# Reading a minibinder's interface with a beech RNase H domain

The target is an RNase H type-1 domain-containing protein from European beech, *Fagus sylvatica*, and its designed partner is a 64-residue minibinder.

Target sequence: MIFTPIKWVSPPLGWFKLNTDGSSLGNPDLAGGGGIIRNHVGDWVSGFSRAISVTTSIQAELRAFKDGLKLAIDLEILNLEIEMDSLVAVELVNSITTPNAFLSTIVADCRFLMERFELCSLKHIFREANDCADLLAKAGCDQALDFISFSNAPAYVLEALAFDISNATRFRLISS

Starting binder: MLEWEKEAEEFLEEQKDAGELYEQLAGGYAVLKAEIAGMTDEQKTAEGEFQLREMRELAEEFKQ

Structure prediction before any mutation:
């Protein structure tokens, strides 16, 4: 039996990694978005939490993704890896098809922002590797301000941030 | 077949005439199945139920 670790992986030298997440207190209910940008050694570069009005999970995910792209652009990042734990959101953004009118605006905005980078990729990751973004999104659900950016990691993220840099893993069992 | 897979495939059958929505959902399900193929049934169920909930929410958004 071989354990396959599920672990956040830092980006290559010269790249940054954006992880985003959307969270809701119910569905629908007050929602939040969060995101974190880290460098090639896993150090905090920037992050955010956002209060989102009552909405669905997919809208919260896409809003957090848009916020994270804007943050990375403001930091003048050129090479960006992006990860989300919503497979449907990843597939929707990476698709070449036009989504329905309800989602088309936010998806188009995200795709337009992605074009601003020299190199940019978006992929799905399992929830176990997205803990920092999840904590930020949950904080967004409860915050009074509309949007908070963090040049330094807030205290409630520090344990998850340290976990992502450590050798510790969460795992799924895979037969070999 | 796990219970969540049965639910997911029934849901996809309900969406068969939805054009682009069906293509998005069916593609995502195929990717999910490949990603979790080596997991235990319990792990597959936990991840499958999460992603199926997101698939249902996408379908609701499309119908608005």
């Amino acid at each position: 039996m071989i354990f396959t670790p599920i672990k956040w992986v830092s980006p290559p030298l010269g790249w940054f990694k954006l992880n985003t997440d959307g969270s809701s207190l119910g569905n629908p209910d007050l929602a939040g978005g969060g995101g974190i940008i880290r460098n090639h050694v896993g150090d905090w570069v920037s992050g955010f939490s956002r209060a989102i009005s009552v909405t669905t999970s997919i809208q919260a995910e896409l809003r957090a993704f848009k916020d994270g792209l804007k943050l990375a652009i403001d930091l003048e990042i050129l090479n960006l890896e992006i990860e989300m734990d919503s497979l449907v959101a990843v597939e929707l953004v990476n698709s070449i098809t036009t989504p329905n009118a309800f989602l088309s605006t936010i998806v188009a905005d995200c795709r337009f922002l992605m074009e601003r980078f020299e190199l940019c990729s978006l992929k799905h990751i399992f929830r176990e590797a997205n803990d920092c973004a999840d904590l930020l999104a949950k904080a967004g659900c409860d915050q009074a301000l509309d949007f908070i950016s963090f040049s330094n990691a807030p205290a409630y993220v520090l344990e998850a941030l340290a976990f992502d840099i450590s050798n510790a893993t969460r795992f799924r069992l895979i037969s070999s | 077949m796990l219970e969540w897979e049965k639910e997911a495939e029934e849901f996809l059958e309900e969406q068969k005439d939805a054009g682009e929505l069906y293509e998005q959902l069916a593609g995502g399900y195929a990717v999910l199945k490949a990603e979790i193929a080596g997991m235990t049934d319990e792990q597959k169920t936990a991840e499958g139920e999460f992603q199926l909930r997101e698939m249902r929410e996408l379908a609701e958004e499309f119908k608005q």

The site includes the target's helical residues I58, L87, V88 and L92, strand residue H124, and loop residues F126 and R127. The binder faces it mainly with helices 2 and 3.

All structures and effects on binding here are computed predictions, with nothing measured. Each variant makes one substitution in the baseline, the best design so far.

## E61L

Is E61L harmful or helpful?

Result: Helpful, the prediction says. In helix 3, glutamate hydrogen-bonds to target T56 and Q59 and touches I58 and L103. Leucine gives up those bonds and rests against Q59, F102 and L103, suggesting that this partly greasy patch prefers a hydrophobic side chain. E61L joins the baseline.

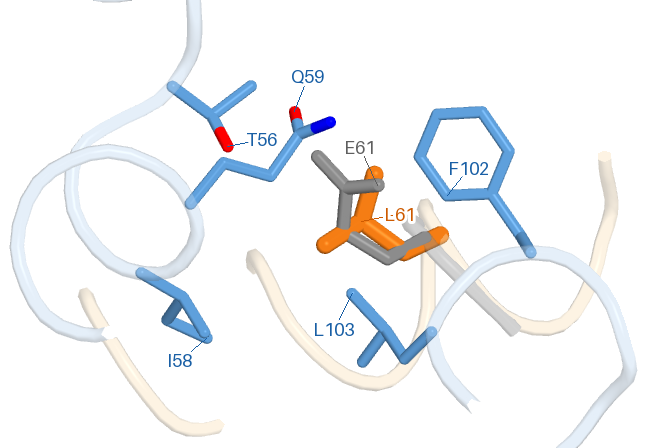
E61L, with the old side chain gray, the new one orange, and target T56, I58, Q59, F102 and L103 blue. Throughout, dashed lines are the polar contacts of just the one model drawn; the discussion ignores those that don't recur across predictions.

## G28V

Is binding preserved in the G28V variant?

Result: Preserved and greatly improved, as modelled. Glycine in helix 2 only grazes target L87 and E91, whereas valine nestles against both and V88. It probably fills a gap, and replacing flexible glycine may also steady the helix. G28V is carried forward.

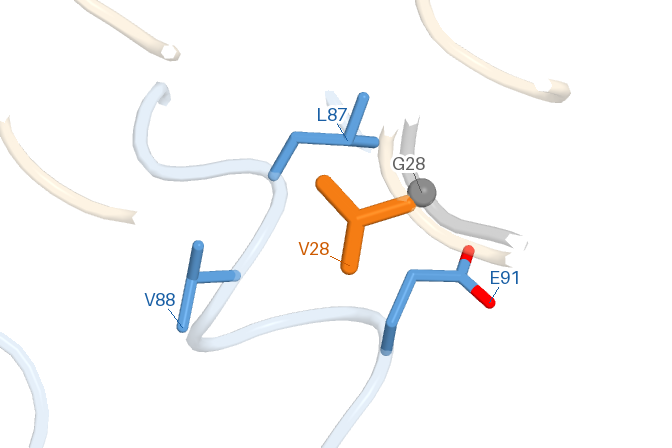
G28V beside target L87, V88 and E91.

## M55Y

Is the M55Y variant a weaker or stronger partner?

Result: Weaker, by prediction. Both side chains merely brush target V88 from helix 3, but with tyrosine, binder Q51 loses its packing against target L87. The bulky ring may disturb its neighbours, and the baseline keeps M55.

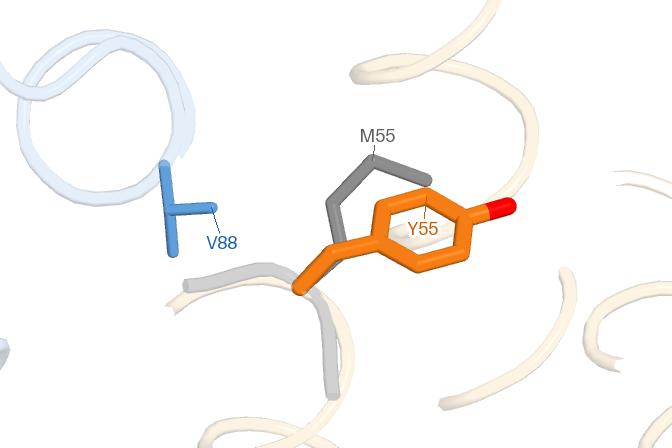
M55Y near target V88.

## F50R

Good or bad for binding: F50R?

Result: Predicted to be bad. Phenylalanine in helix 3 lies against target R127. Arginine keeps that contact and hydrogen-bonds to the target's D85 backbone, but brings two positive charges together. Binder E47 also loses its salt bridge to R127. These costs plausibly outweigh the new bond, and F50 stays.

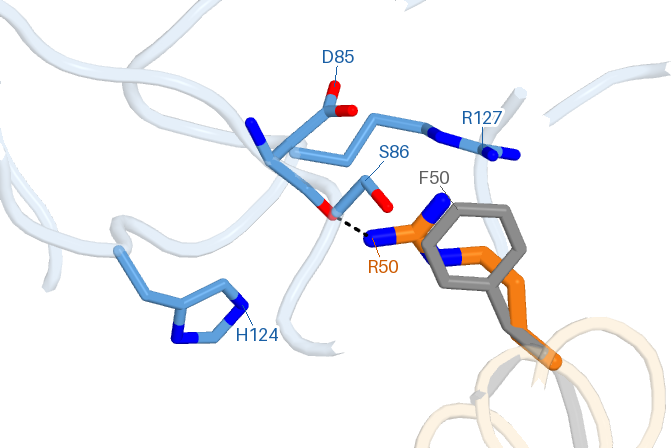
F50R with target D85, S86, H124 and R127.

## Q64M

After Q64M, how well does this binder bind?

Result: About as well as before, as computed. The binder's last residue touches target F102 either way, and extra hydrophobicity may count for little at a chain end. The baseline is unchanged.

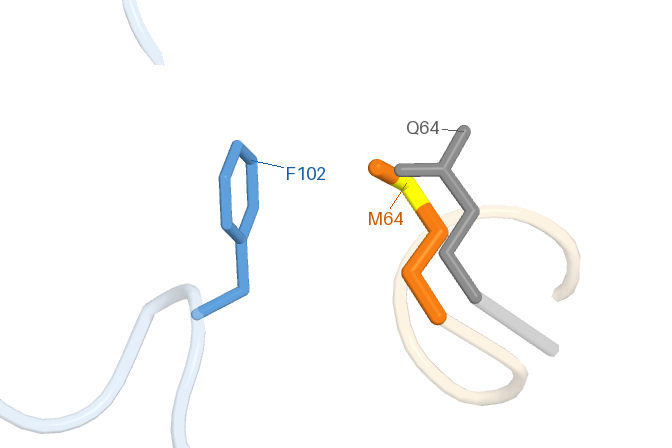
Q64M beside target F102.

## I36L

Does the I36L variant gain or lose affinity?

Result: Neither; predicted affinity is about the same. Leucine in helix 2 settles against target F126, which isoleucine only skims. The closer contact brings no evident benefit, so I36 remains.

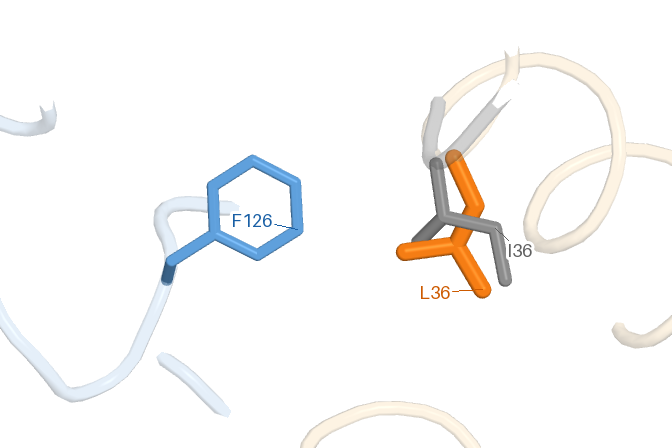
I36L next to target F126.

## E35Y

Is E35Y harmful or helpful?

Result: Very harmful, according to the prediction. Glutamate in helix 2 hydrogen-bonds to target H124. Tyrosine touches target L87, H124 and F126 but loses that bond, while binder V28 loses contact with L87. A broad ring seems a poor replacement for a well-placed polar partner. E35 stays.

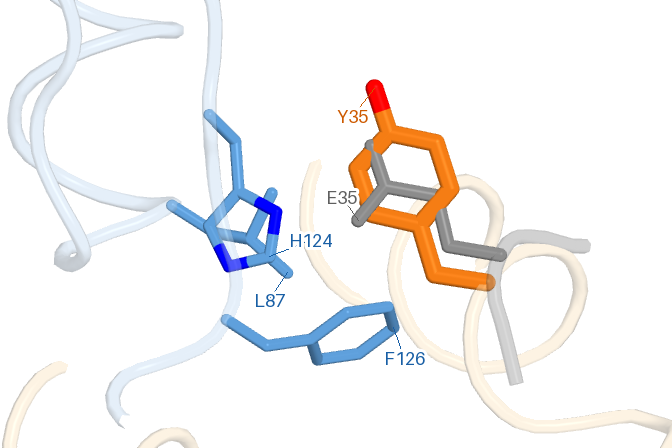
E35Y among target L87, H124 and F126.

## V28S

Is binding preserved in the V28S variant?

Result: No, predicted binding is reduced. Small, polar serine hardly reaches target L87, V88 and E91, all of which valine contacts. Together with the glycine comparison, this suggests that the position needs nonpolar bulk. The baseline keeps V28.

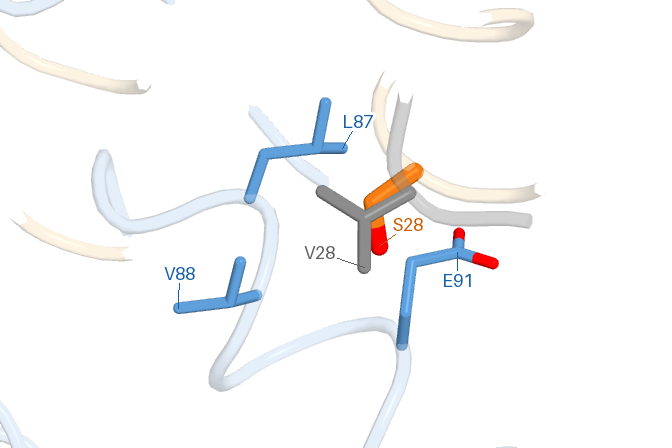
V28S facing target L87, V88 and E91.

## E20P

Is the E20P variant a weaker or stronger partner?

Result: Neither, as modelled. Glutamate in helix 2 touches target T97, while proline has no consistent target contact. Proline often disrupts helices, and binder V28 loses contact with target L87, yet both changes seem tolerated. E20P is not adopted.

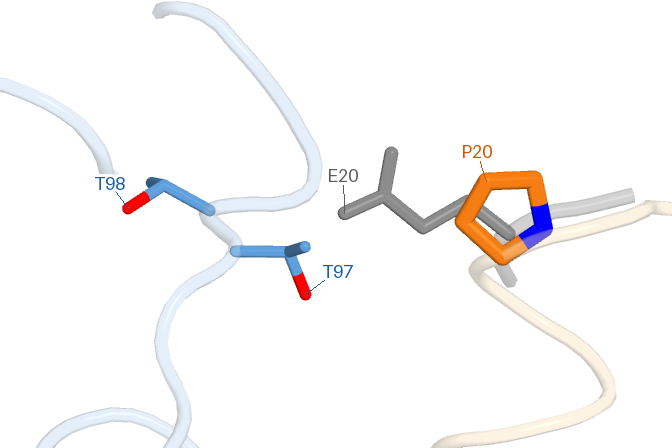
E20P with target T97 and T98.

## L32S

Good or bad for binding: L32S?

Result: Bad, by prediction. Leucine in helix 2 leans on target L87, which serine scarcely reaches. Binder Q51 also loses its hydrogen bonds to the target backbone at D85 and L87. Leucine may therefore both cover a hydrophobic spot and support nearby polar contacts, and it is retained.

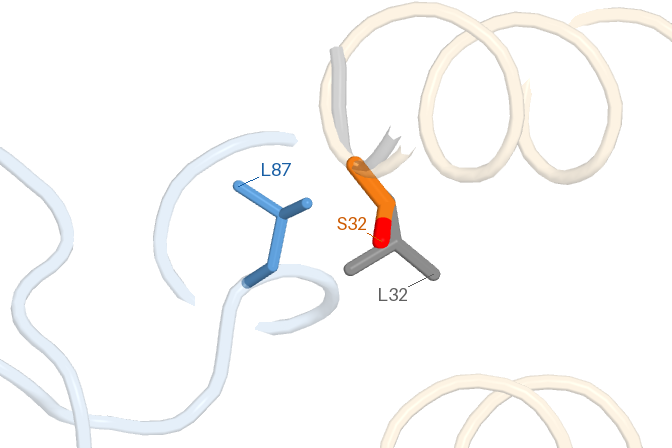
L32S beside target L87.

## I36V

After I36V, how well does this binder bind?

Result: It is expected to bind about as well as before. Like isoleucine, the shorter valine only brushes target F126. With leucine also neutral, the exact shape of this aliphatic side chain seems unimportant. The baseline stands.

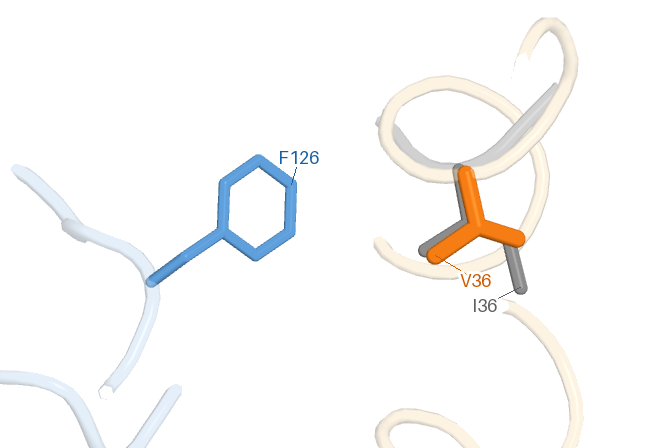
I36V near target F126.

## Q43E

Does the Q43E variant gain or lose affinity?

Result: Neither; computed affinity is essentially unchanged. Glutamine in helix 3 contacts target R172 and L173. Glutamate keeps R172, touches F3 and hydrogen-bonds to T4, apparently an even trade between the target's two ends. Q43 stays.

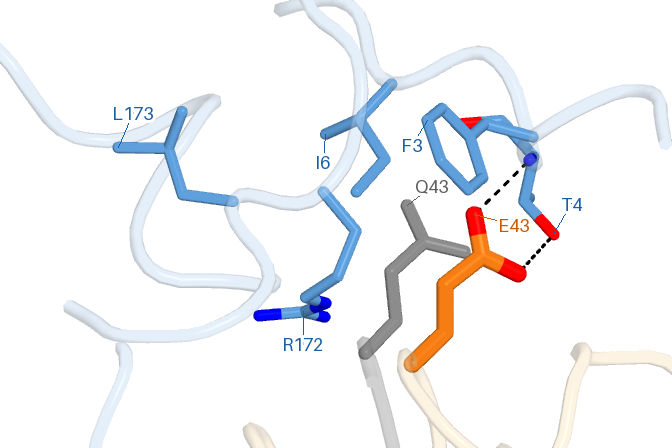
Q43E with target F3, T4, I6, R172 and L173.

## F50H

Is F50H harmful or helpful?

Result: Harmful, as modelled. Histidine preserves the contact with target R127 and adds a hydrogen bond to the D85 backbone, while binder R53 ends up near the like-charged R127. A smaller, more polar ring may suit that arginine less well. F50 is kept.

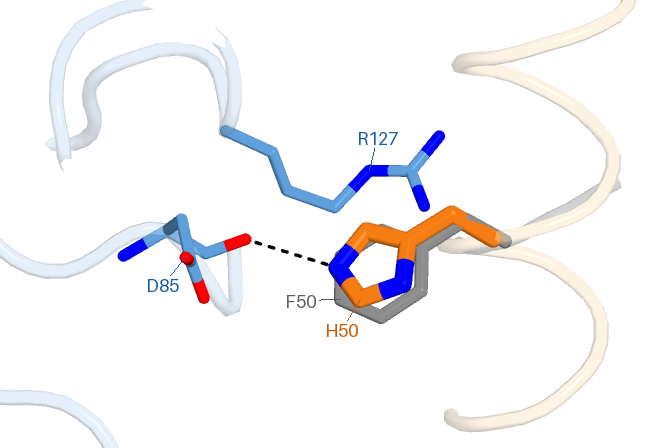
F50H beside target D85 and R127.

## F50M

Is binding preserved in the F50M variant?

Result: No, it is predicted to fall. Methionine still touches target R127, but that arginine loses a backbone hydrogen bond with binder A46 and its salt bridge with binder E47. Since arginine, histidine and methionine all fare worse, phenylalanine's flat, nonpolar face may be what best accommodates R127. F50 remains.

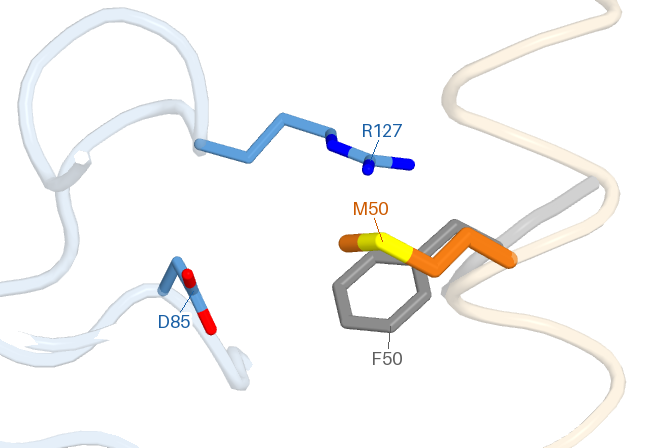
F50M with target D85 and R127.

## Q24F

Is the Q24F variant a weaker or stronger partner?

Result: Stronger, the prediction suggests. This helix 2 position trades a hydrogen bond with target T97 for packing against E91 and L92. Binder V28 and E54 lose contact with target V88, and binder E57 loses a hydrogen bond to target N27, but covering nonpolar surface seems to more than compensate. Q24F joins the baseline.

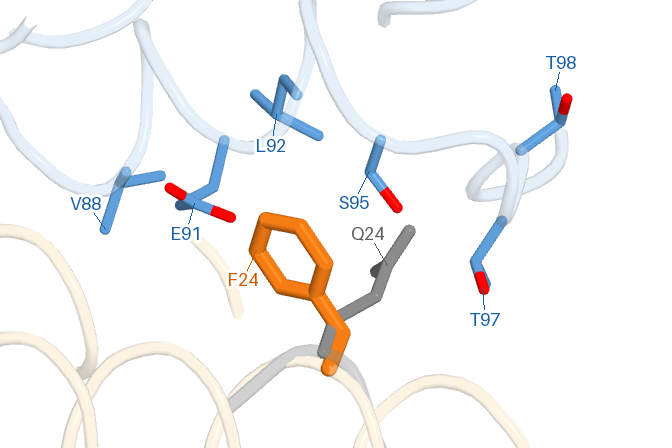
Q24F with target V88, E91, L92, S95, T97 and T98.

## L58G

Good or bad for binding: L58G?

Result: Computed to be bad. Leucine in helix 3 spans target I58 and V88, while glycine only grazes V88. Binder L61 also loses contact with target T56 and L103. Removing the side chain probably leaves a cavity and loosens the helix. L58 stays.

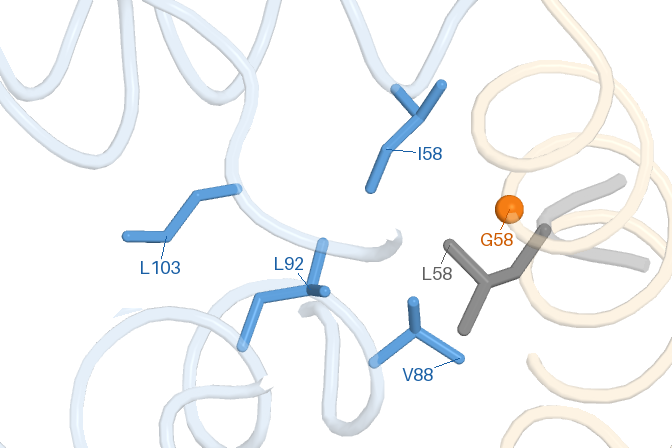
L58G among target I58, V88, L92 and L103.

## E57L

After E57L, how well does this binder bind?

Result: About as well as before, by prediction. Glutamate in helix 3 hydrogen-bonds to target T56 and the backbone of S57 and I58. Leucine instead rests against target N27 and I58, and that packing may offset the lost bonds. The baseline keeps E57.

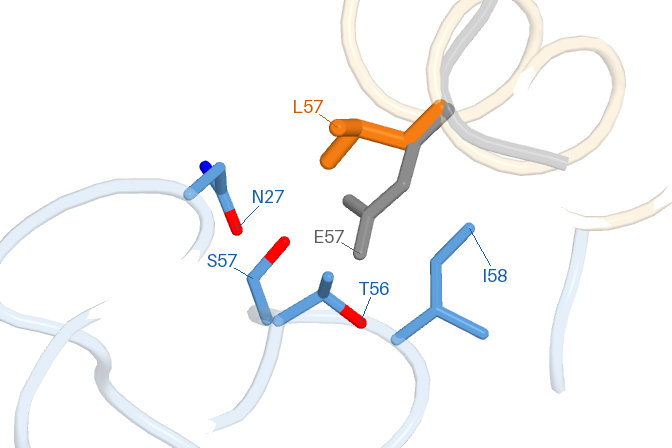
E57L beside target N27, T56, S57 and I58.

## What this target wants from a binder

The best design in the series is Q24F/G28V/E61L. It is predicted to bind far better than the start, with a confidently modelled interface.

Final binder: MLEWEKEAEEFLEEQKDAGELYEFLAGVYAVLKAEIAGMTDEQKTAEGEFQLREMRELAELFKQ

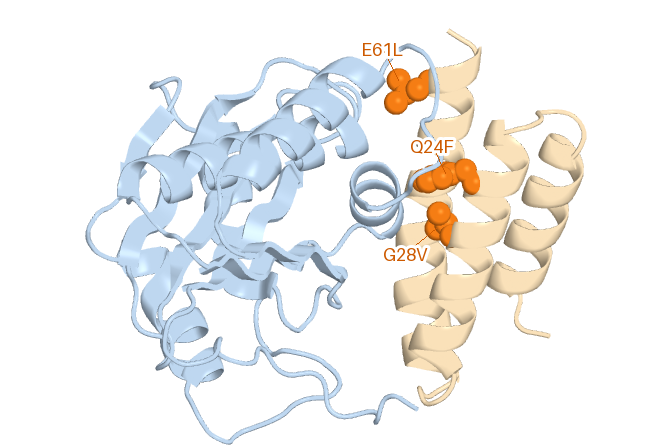
The final complex, with the target pale blue, the binder pale orange and the Q24F/G28V/E61L side chains as orange spheres.

The predictions favor hydrophobic side chains along both contacting helices. On helix 2, binder F24, V28 and L32 cover target L87, E91 and L92. On helix 3, binder L58 and L61 meet target I58, V88, F102 and L103.

Around target H124 and R127, the preferences look more specific: glutamate at binder position 35 to hydrogen-bond with the histidine, and phenylalanine at 50 to lie against the arginine. Binder E47 and Q51 add a salt bridge and hydrogen bonds that seem worth preserving, although neither is substituted directly. Binder positions 20, 36, 43, 57 and 64 tolerate the replacements tried without benefiting.

The predictions argue against shrinking binder positions 28, 32 or 58, placing tyrosine at 35 or 55, or replacing F50 with arginine, histidine or methionine. An added contact does not guarantee a better design, so weigh it against what the neighbouring residues lose.